Editing a minibinder against an LRAT domain-containing protein

The target is an LRAT domain-containing protein from Euacanthomorphacea, possibly a single domain of it.

Target sequence: MDPKKFDAEPGDLIEIDRWMYQHWAIYIGGEEVVNFAPPNGDIALEHPKGQVKREKIWEVVGNDKFKINNLLDDKYQPRERDIIVKDAVRMVGLELPYHLTFCNCEHFVTYIRYGIPESTQCFLRV

Starting binder sequence: MNPYEQLEAYLNRRMKENGLSLEEFKFQREMGLFAWKRMIASGKYTLEEAKKQADELVEQLKQ

This is the structural model for those sequences.
Amino acid sequence: MDPKKFDAEPGDLIEIDRWMYQHWAIYIGGEEVVNFAPPNGDIALEHPKGQVKREKIWEVVGNDKFKINNLLDDKYQPRERDIIVKDAVRMVGLELPYHLTFCNCEHFVTYIRYGIPESTQCFLRV
Amino acid sequence: MNPYEQLEAYLNRRMKENGLSLEEFKFQREMGLFAWKRMIASGKYTLEEAKKQADELVEQLKQ
């Protein structure tokens, strides 16, 4: 995908390739996303908490590859786009447990888009 | 009641006691319960630790 071509619609899921794992975000328009992640992070921090944040997509993507990936559209009916965006924004500021396998960024975005928290990621170093 | 049912009942009661609509905050409530139940099942949280987290969520939702 051309890095300068960006054709996401509000409510689309953005998959960001972080080399060893994928990070997920919900596009809300205006080159902004909502995503759920630990604070940037410092392994030295005692954490198992993540925070839901509204961020500029290009700050979240950085130099990583990314794509639009509405990964469960074949299994579930996505919610209406305006509802996805509204609920994502209403979650901003919330702090919840974060865990790579039990409750991660993918569970968050799939819950908001589809109403069902699922993760298909396979972490090689779980 | 198993620990997951106890946790859900606890959160629902604490939300009601604080005037928080279970339907208005459905996504926050369900996402919190999803996370805490899995943390209990994995052995990373006790039920008491999860109840503490539920109290913290209630305080966040009151803002």
């Amino acid at each position: 995908m051309d890095p300068k071509k960006f054709d996401a619609e509000p409510g689309d899921l953005i998959e960001i390739d972080r080399w060893m794992y994928q990070h997920w975000a919900i596009y809300i328009g205006g080159e902004e996303v909502v995503n759920f992640a630990p604070p940037n992070g410092d392994i030295a921090l005692e954490h198992p908490k993540g925070q839901v944040k509204r961020e500029k997509i290009w700050e979240v993507v950085g130099n990583d590859k990314f794509k639009i990936n509405n990964l469960l559209d074949d299994k579930y009916q996505p919610r209406e786009r305006d509802i996805i965006v509204k609920d994502a924004v209403r979650m901003v500021g919330l702090e919840l447990p974060y865990h790579l396998t039990f409750c991660n960024c993918e569970h968050f975005v799939t819950y908001i888009r589809y109403g069902i928290p699922e993760s298909t990621q396979c972490f090689l170093r779980v | 009641m198993n620990p997951y049912e106890q946790l859900e009942a606890y959160l629902n009661r604490r939300m009601k006691e604080n005037g928080l609509s279970l339907e208005e905050f459905k996504f926050q409530r369900e996402m919190g319960l999803f996370a805490w139940k899995r943390m209990i099942a994995s052995g990373k949280y006790t039920l008491e630790e999860a109840k503490k987290q539920a109290d913290e969520l209630v305080e966040q939702l009151k803002q």

However plausible they seem, all structures and binding effects here are computed, not measured.

The first candidate carries K26N, F27P and R38Q, all in the binder's second helix. K26 grazes the target's Y111, F27 lies against its R79, D87 and Y111, and R38 rests on its F102 while hydrogen-bonding to the T101 and F102 backbone. Is predicted binding lower or higher after these edits?

Result: Much higher, and this becomes the parent sequence. N26 still grazes Y111, P27 sits on the target's D87 and M91, and Q38 keeps the F102 contact and hydrogen bond. Compact proline may fit better than phenylalanine, though no edit can be credited separately.

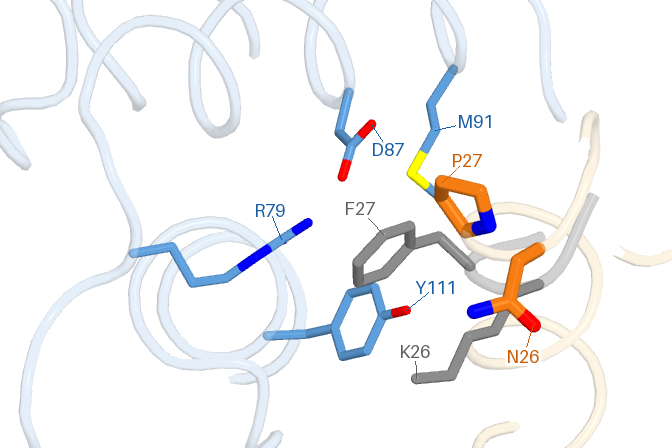
F27P and K26N near the target's R79, D87, M91 and Y111, with old side chains gray, new ones orange and target residues blue. These views use one predicted model apiece and draw its polar contacts as dashes; the text goes by what most predictions agree on, which may be fewer bonds.

The binder's F34 lies on the target's C103, H107 and P117, its loop residue Y45 on H47 and P97, and its third-helix E56 forms a salt bridge with K49. Would the binder be expected to bind better or worse after F34L, Y45I and E56S?

Result: Far worse, with no reliable binding arrangement. Losing both aromatic rings and a charge pair could explain this, but the causes cannot be separated.

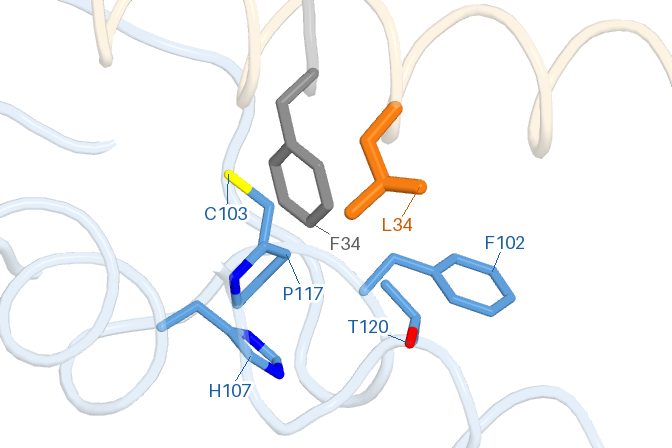
F34L with the target's F102, C103, H107, P117 and T120.

S42, late in the binder's second helix, touches the target's F102. Would S42M be predicted to mature affinity?

Result: No, computed affinity stays about flat. Methionine also reaches the target's H99, but the binder's A35 loses contact with C103, so the extra length seems to buy little.

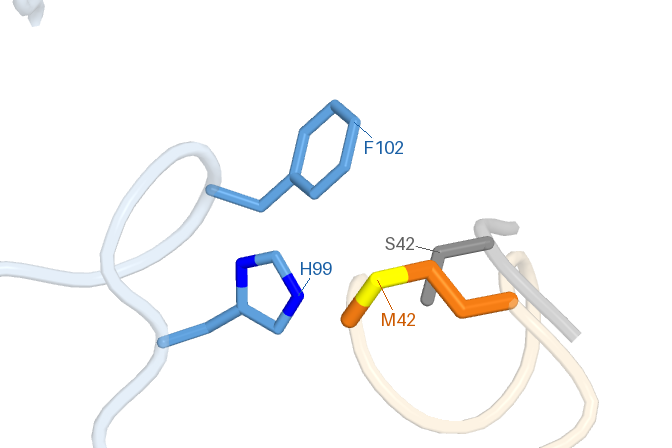
S42M beside the target's H99 and F102.

Now S42M is joined by M39A and Q53E. The binder's M39 rests on the target's P97, and its third-helix Q53 hydrogen-bonds to K49. Is this likely to strengthen modelled binding?

Result: No, it probably weakens it greatly. A39 still touches P97 and E53 forms a salt bridge with K49, but the binder shifts, its Q28 leaving the target's R90 and L94. S42M alone is neutral, so suspicion falls on the other edits or the combination.

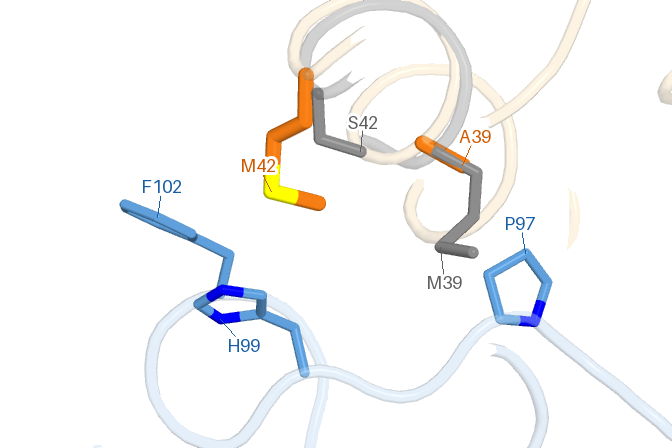
S42M and M39A near the target's P97, H99 and F102, with the old binder laid onto the new pose.

The binder's G32 skims the target's L96, Q38 bonds to the F102 backbone, and loop residue K44 leans on H99. Is predicted binding lower or higher after G32L, Q38S and K44N?

Result: Lower. L32 reaches the target's P97, but N44 leaves H99 and S38 loses the backbone bond, perhaps because serine is too short. The binder's Q28 and Q53 lose hydrogen bonds too.

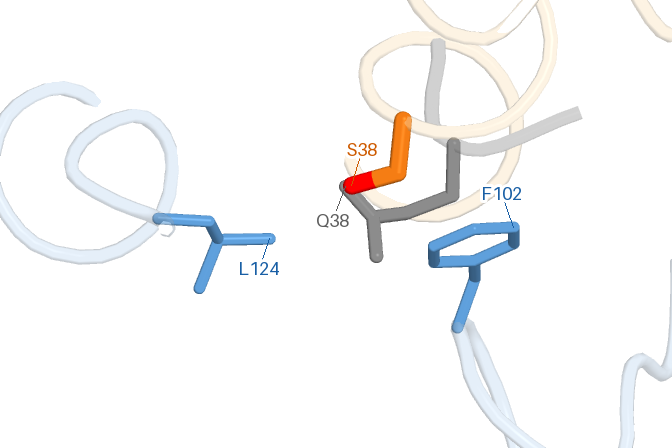
Q38S near the target's F102 and L124, with the old binder laid onto the new pose.

Would the binder be expected to fare better or worse after Q28K, M31G and F34I? Its Q28 bonds to the target's R90 backbone and touches M91 and L94, M31 nestles among M91, L96, H107 and Y111, and F34 covers C103, H107 and P117.

Result: Far worse, apparently, and no dependable pose emerges. Glycine removes a hydrophobic side chain and tends to loosen helices, which may compound the loss of the ring at 34.

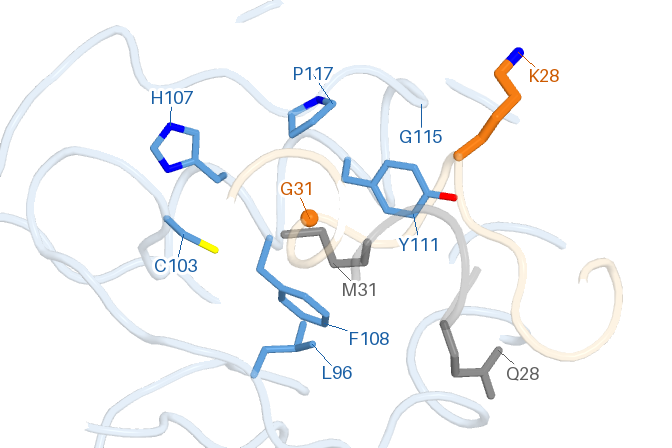
M31G and Q28K, laid onto the earlier design's pose, with the target's L96, C103, H107, F108, Y111, G115 and P117.

F34N, Q38M and M39A alter the binder residues that meet the target's C103, H107 and P117, its F102, and its P97, respectively. Would they count as affinity-maturing in the prediction?

Result: No, computed affinity erodes sharply, and the binder's placement is uncertain. Polar asparagine is presumably a poor substitute for a phenyl ring, and methionine cannot supply glutamine's hydrogen bond.

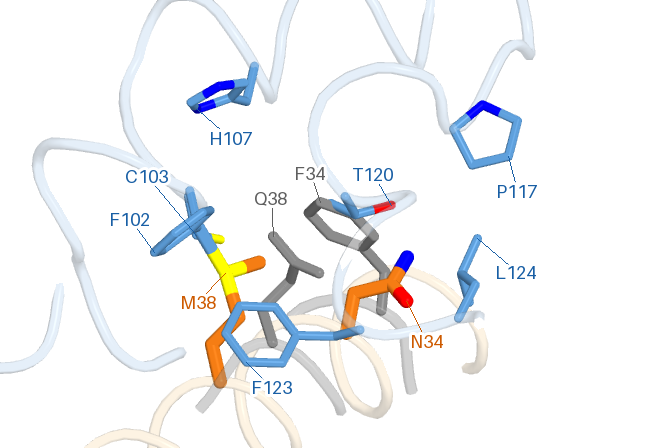
F34N and Q38M with the target's F102, C103, H107, P117, T120, F123 and L124.

Is combining F34W, Q38M and Q53E likely to strengthen predicted binding? In the parent sequence, F34 spans the target's C103, H107 and P117, while Q38 and Q53 hydrogen-bond to its F102 and K49.

Result: No, it probably weakens it considerably. E53 pairs with K49, but W34 misses P117, M38 lacks the backbone bond, and the binder's E30 loses its hydrogen bond to the target's Y111. Tryptophan may be too bulky here.

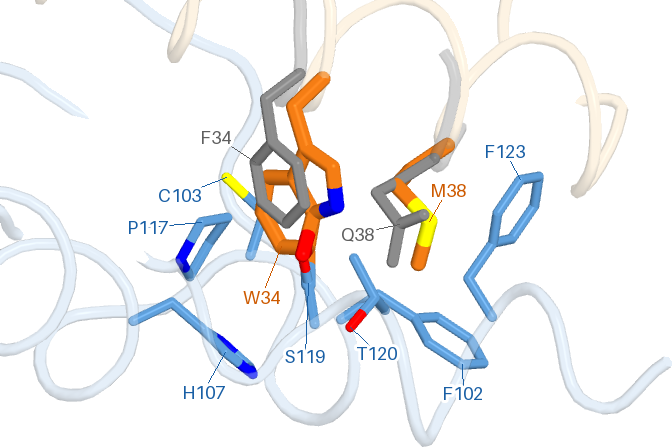
F34W and Q38M with the target's F102, C103, H107, P117, S119, T120 and F123.

The binder's N26 brushes the target's Y111, M31 sits among M91, L96, H107 and Y111, and Y45 covers H47 and P97. Is modelled binding lower or higher after N26D, M31L and Y45I?

Result: Much lower. D26 only brushes the target's R90, I45 finds no stable contact, and L31 touches F108 and Y111 but abandons M91, L96 and H107. Leucine's shorter, branched shape may fill this pocket poorly.

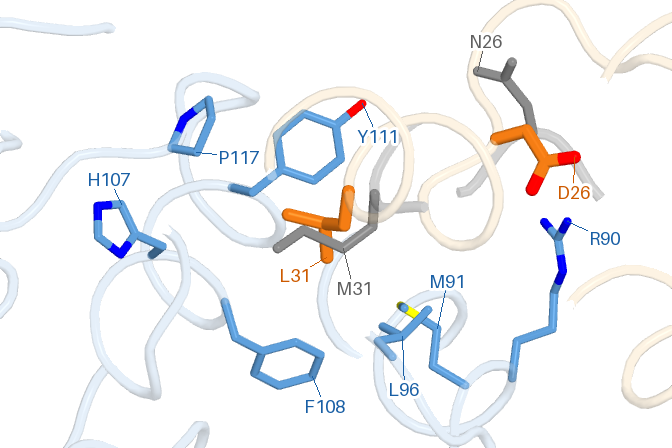
M31L and N26D with the target's R90, M91, L96, H107, F108, Y111 and P117.

Would the binder be expected to bind better or worse after M31F alone, replacing the methionine that meets the target's M91, L96, H107 and Y111?

Result: Better, and this candidate becomes the parent sequence. F31 keeps those neighbours and adds the target's F36, C103 and F108. A broad nonpolar ring appears to fill this aromatic-lined pocket more completely.

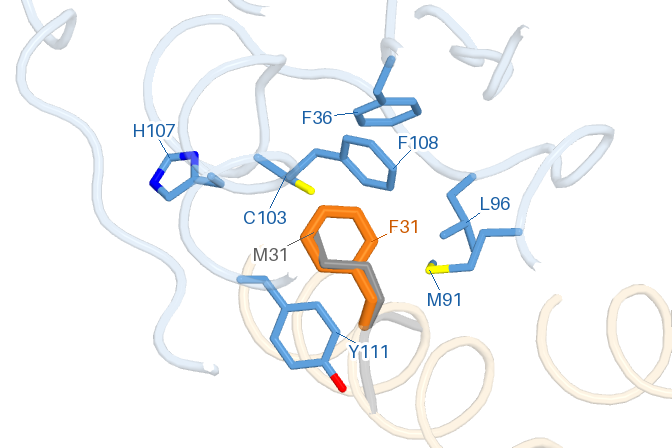
M31F among the target's F36, M91, L96, C103, H107, F108 and Y111.

The binder's N26 remains at the edge of the target's Y111, its W36 lies on L96 and P97, and its K44 on H47 and H99. Would N26K, W36F and K44D be predicted to mature affinity?

Result: Yes, computed affinity improves, and all are carried into the parent sequence. The binder's F36 keeps tryptophan's partners, while K26 and D44 barely reach the target. The binder's M39 gains H99 and its Q60 gains L94, hinting at a subtle reseating, though the responsible edit is unclear.

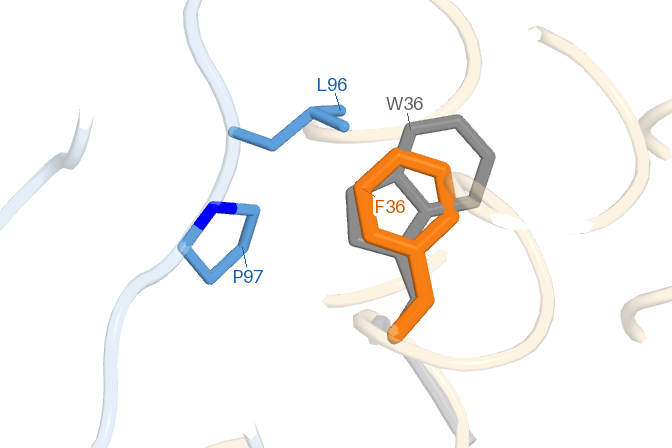
W36F against the target's L96 and P97.

The binder's P27 touches the target's D87 and R90, F31 fills the pocket, and A35 hardly reaches P97 and C103. Are P27A, F31H and A35W likely to strengthen modelled binding?

Result: No, they probably weaken it greatly. W35 takes over much of the pocket, including the target's F36, L96 and F108, while H31 sits by M91, Y111 and I112 and A27 keeps only D87. The binder's E24 and E30 lose hydrogen bonds, suggesting that this packing comes at the expense of the helix's seating.

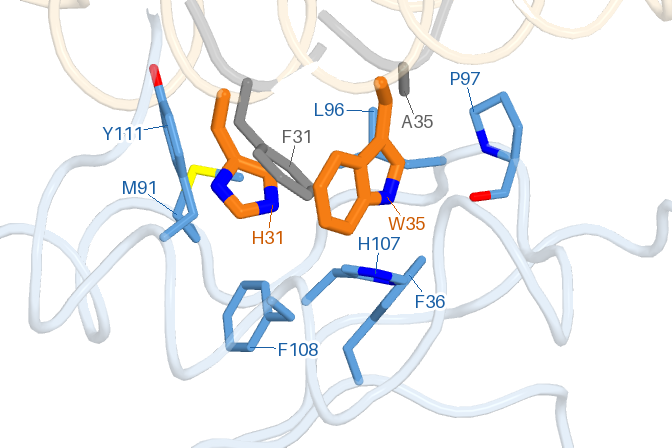
F31H and A35W with the target's F36, M91, L96, P97, H107, F108 and Y111.

In the binder's third helix, Q53 hydrogen-bonds to the target's K49, Q60 touches L94 and E95 and bonds to the E95 backbone, and L61 skims L94. Is predicted binding lower or higher after Q53I, Q60L and L61I?

Result: Lower. I53 lies on the target's K49 and P97, and L60 and I61 keep their neighbours, but both hydrogen bonds vanish. Nonpolar contact seemingly cannot replace them.

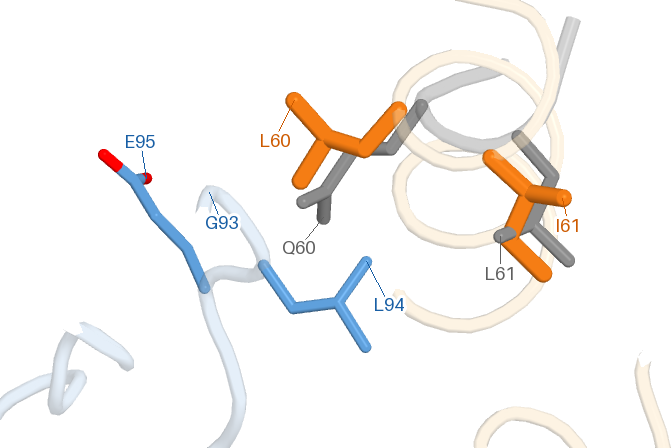
Q60L and L61I beside the target's G93, L94 and E95.

The binder's L22 sits in a loop with no lasting target contact. Would expected binding be better or worse after L22D?

Result: Neither, it should be similar. D22 also stays clear of the target, which probably explains the tolerance.

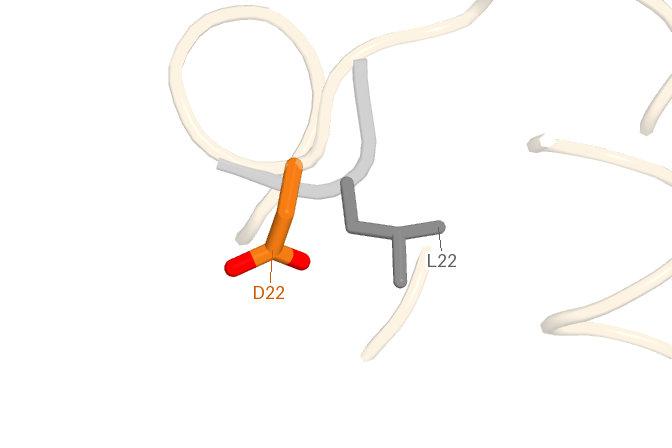
L22D, with no target residue close enough to draw.

Would E24D, Q28M and E30D be considered affinity-maturing in the prediction? The binder's E24 bonds through backbone to the target's R90, Q28 bonds to the R90 backbone and touches M91 and L94, and E30 bonds to Y111.

Result: No, computed affinity stays roughly flat. Both aspartates preserve the hydrogen bonds, and M28 trades its bond for packing against R90, apparently an even exchange.

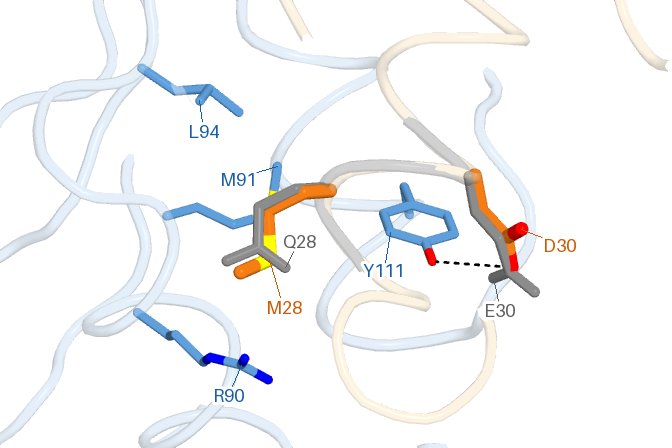
Q28M and E30D with the target's R90, M91, L94 and Y111.

The binder's A35 lies just off the target's P97 and C103, while Q38 and Q60 bond to the backbone of F102 and E95. Are A35V, Q38Y and Q60V likely to strengthen predicted binding?

Result: No, they probably weaken it substantially. V35 and Y38 add packing, including on the target's L96 and H99, but both backbone bonds disappear and F31 loses C103. The added bulk may also crowd the helix.

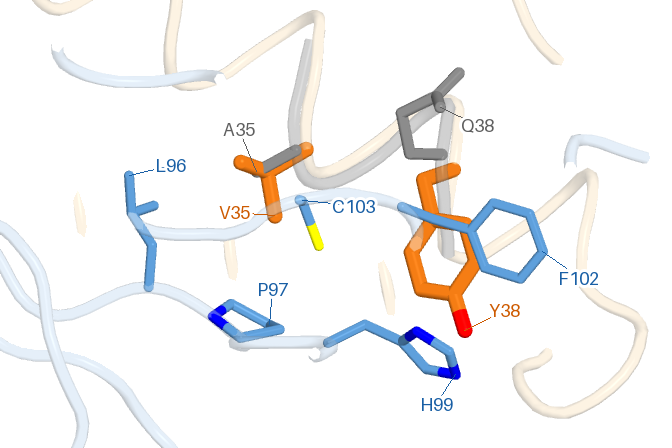
Q38Y and A35V with the target's L96, P97, H99, F102 and C103.

The binder's F34 covers the target's C103, H107 and P117, its L57 grazes L94 and L96, and its L61 grazes L94. Is modelled binding lower or higher after F34Y, L57F and L61R?

Result: Lower. F57 settles on L94 and R61 stays marginal, while Q60 loses its packing. Y34 keeps the ring contacts and bonds to the target's F102 backbone, but Q38 no longer does, so the hydroxyl may merely displace an existing partner.

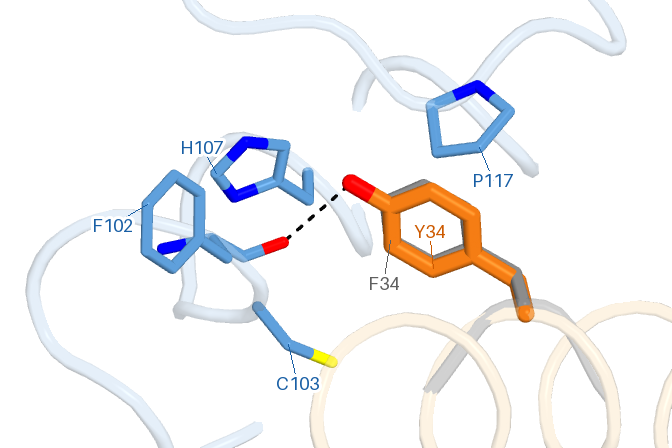
F34Y with the target's F102, C103, H107 and P117.

Would the binder be expected to bind better or worse after S42A, D44R and Y45H? Its S42 touches the target's F102, D44 skirts H47 and H99, and Y45 rests on P97.

Result: Neither, it should be about the same. A42 retains F102, and R44 lies on H99 and bonds to the target's Y98 backbone, while H45 draws back from P97. Gains and losses may cancel.

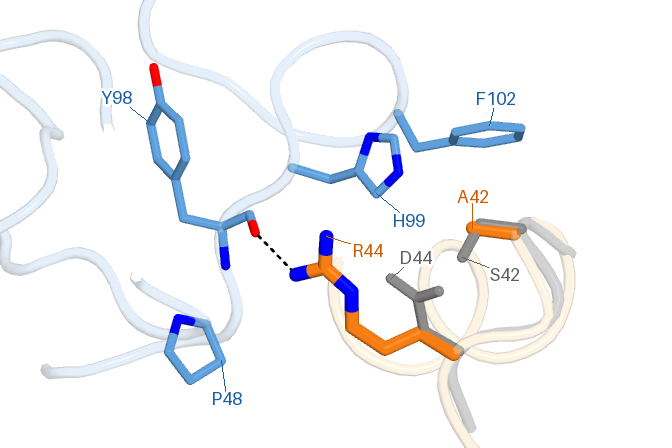
D44R and S42A with the target's P48, Y98, H99 and F102.

Would Q38H alone, replacing the glutamine that touches the target's F102 and bonds to its backbone, be predicted to mature affinity?

Result: No, computed affinity erodes. H38 still touches F102 but makes no hydrogen bond. With no other edit involved, this is the clearest sign that the bond matters.

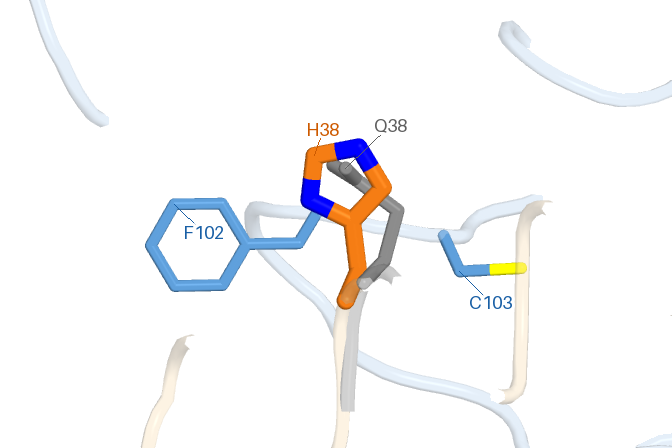
Q38H beside the target's F102 and C103.

The best design overall is the parent sequence reached with N26K, W36F and K44D. It differs from the start by F27P, M31F, W36F, R38Q and K44D, and is predicted to bind far better, with a confidently modelled interface.

Final binder sequence: MNPYEQLEAYLNRRMKENGLSLEEFKPQREFGLFAFKQMIASGDYTLEEAKKQADELVEQLKQ

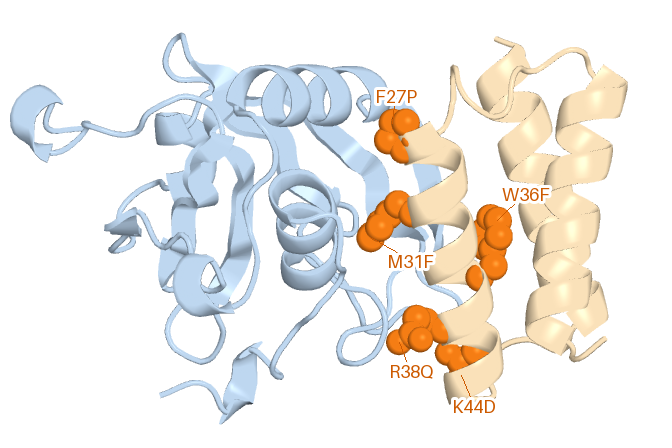
The final complex, target pale blue and binder pale orange, with side chains that differ from the start as orange spheres.

For this target, the predictions favor an interface carried by the binder's second helix. Position 31 wants phenylalanine in the pocket formed by the target's F36, M91, L96, C103, H107, F108 and Y111. Position 38 wants a flexible hydrogen-bond donor, such as glutamine, for the target's F102 backbone. Single edits support both choices.

On evidence from combined edits, the predictions also favor proline at 27, an acid at 30 for the target's Y111, phenylalanine at 34 against C103, H107 and P117, and phenylalanine at 36 and methionine at 39 against P97. In the third helix, they favor glutamines at 53 and 60, bonding to the target's K49 and E95. Positions 22 and 42 appear tolerant. The changes to avoid are replacing F34, enlarging A35, putting glycine, leucine or histidine at 31, and trading the hydrogen bonds at 38, 53 and 60 for nonpolar contact.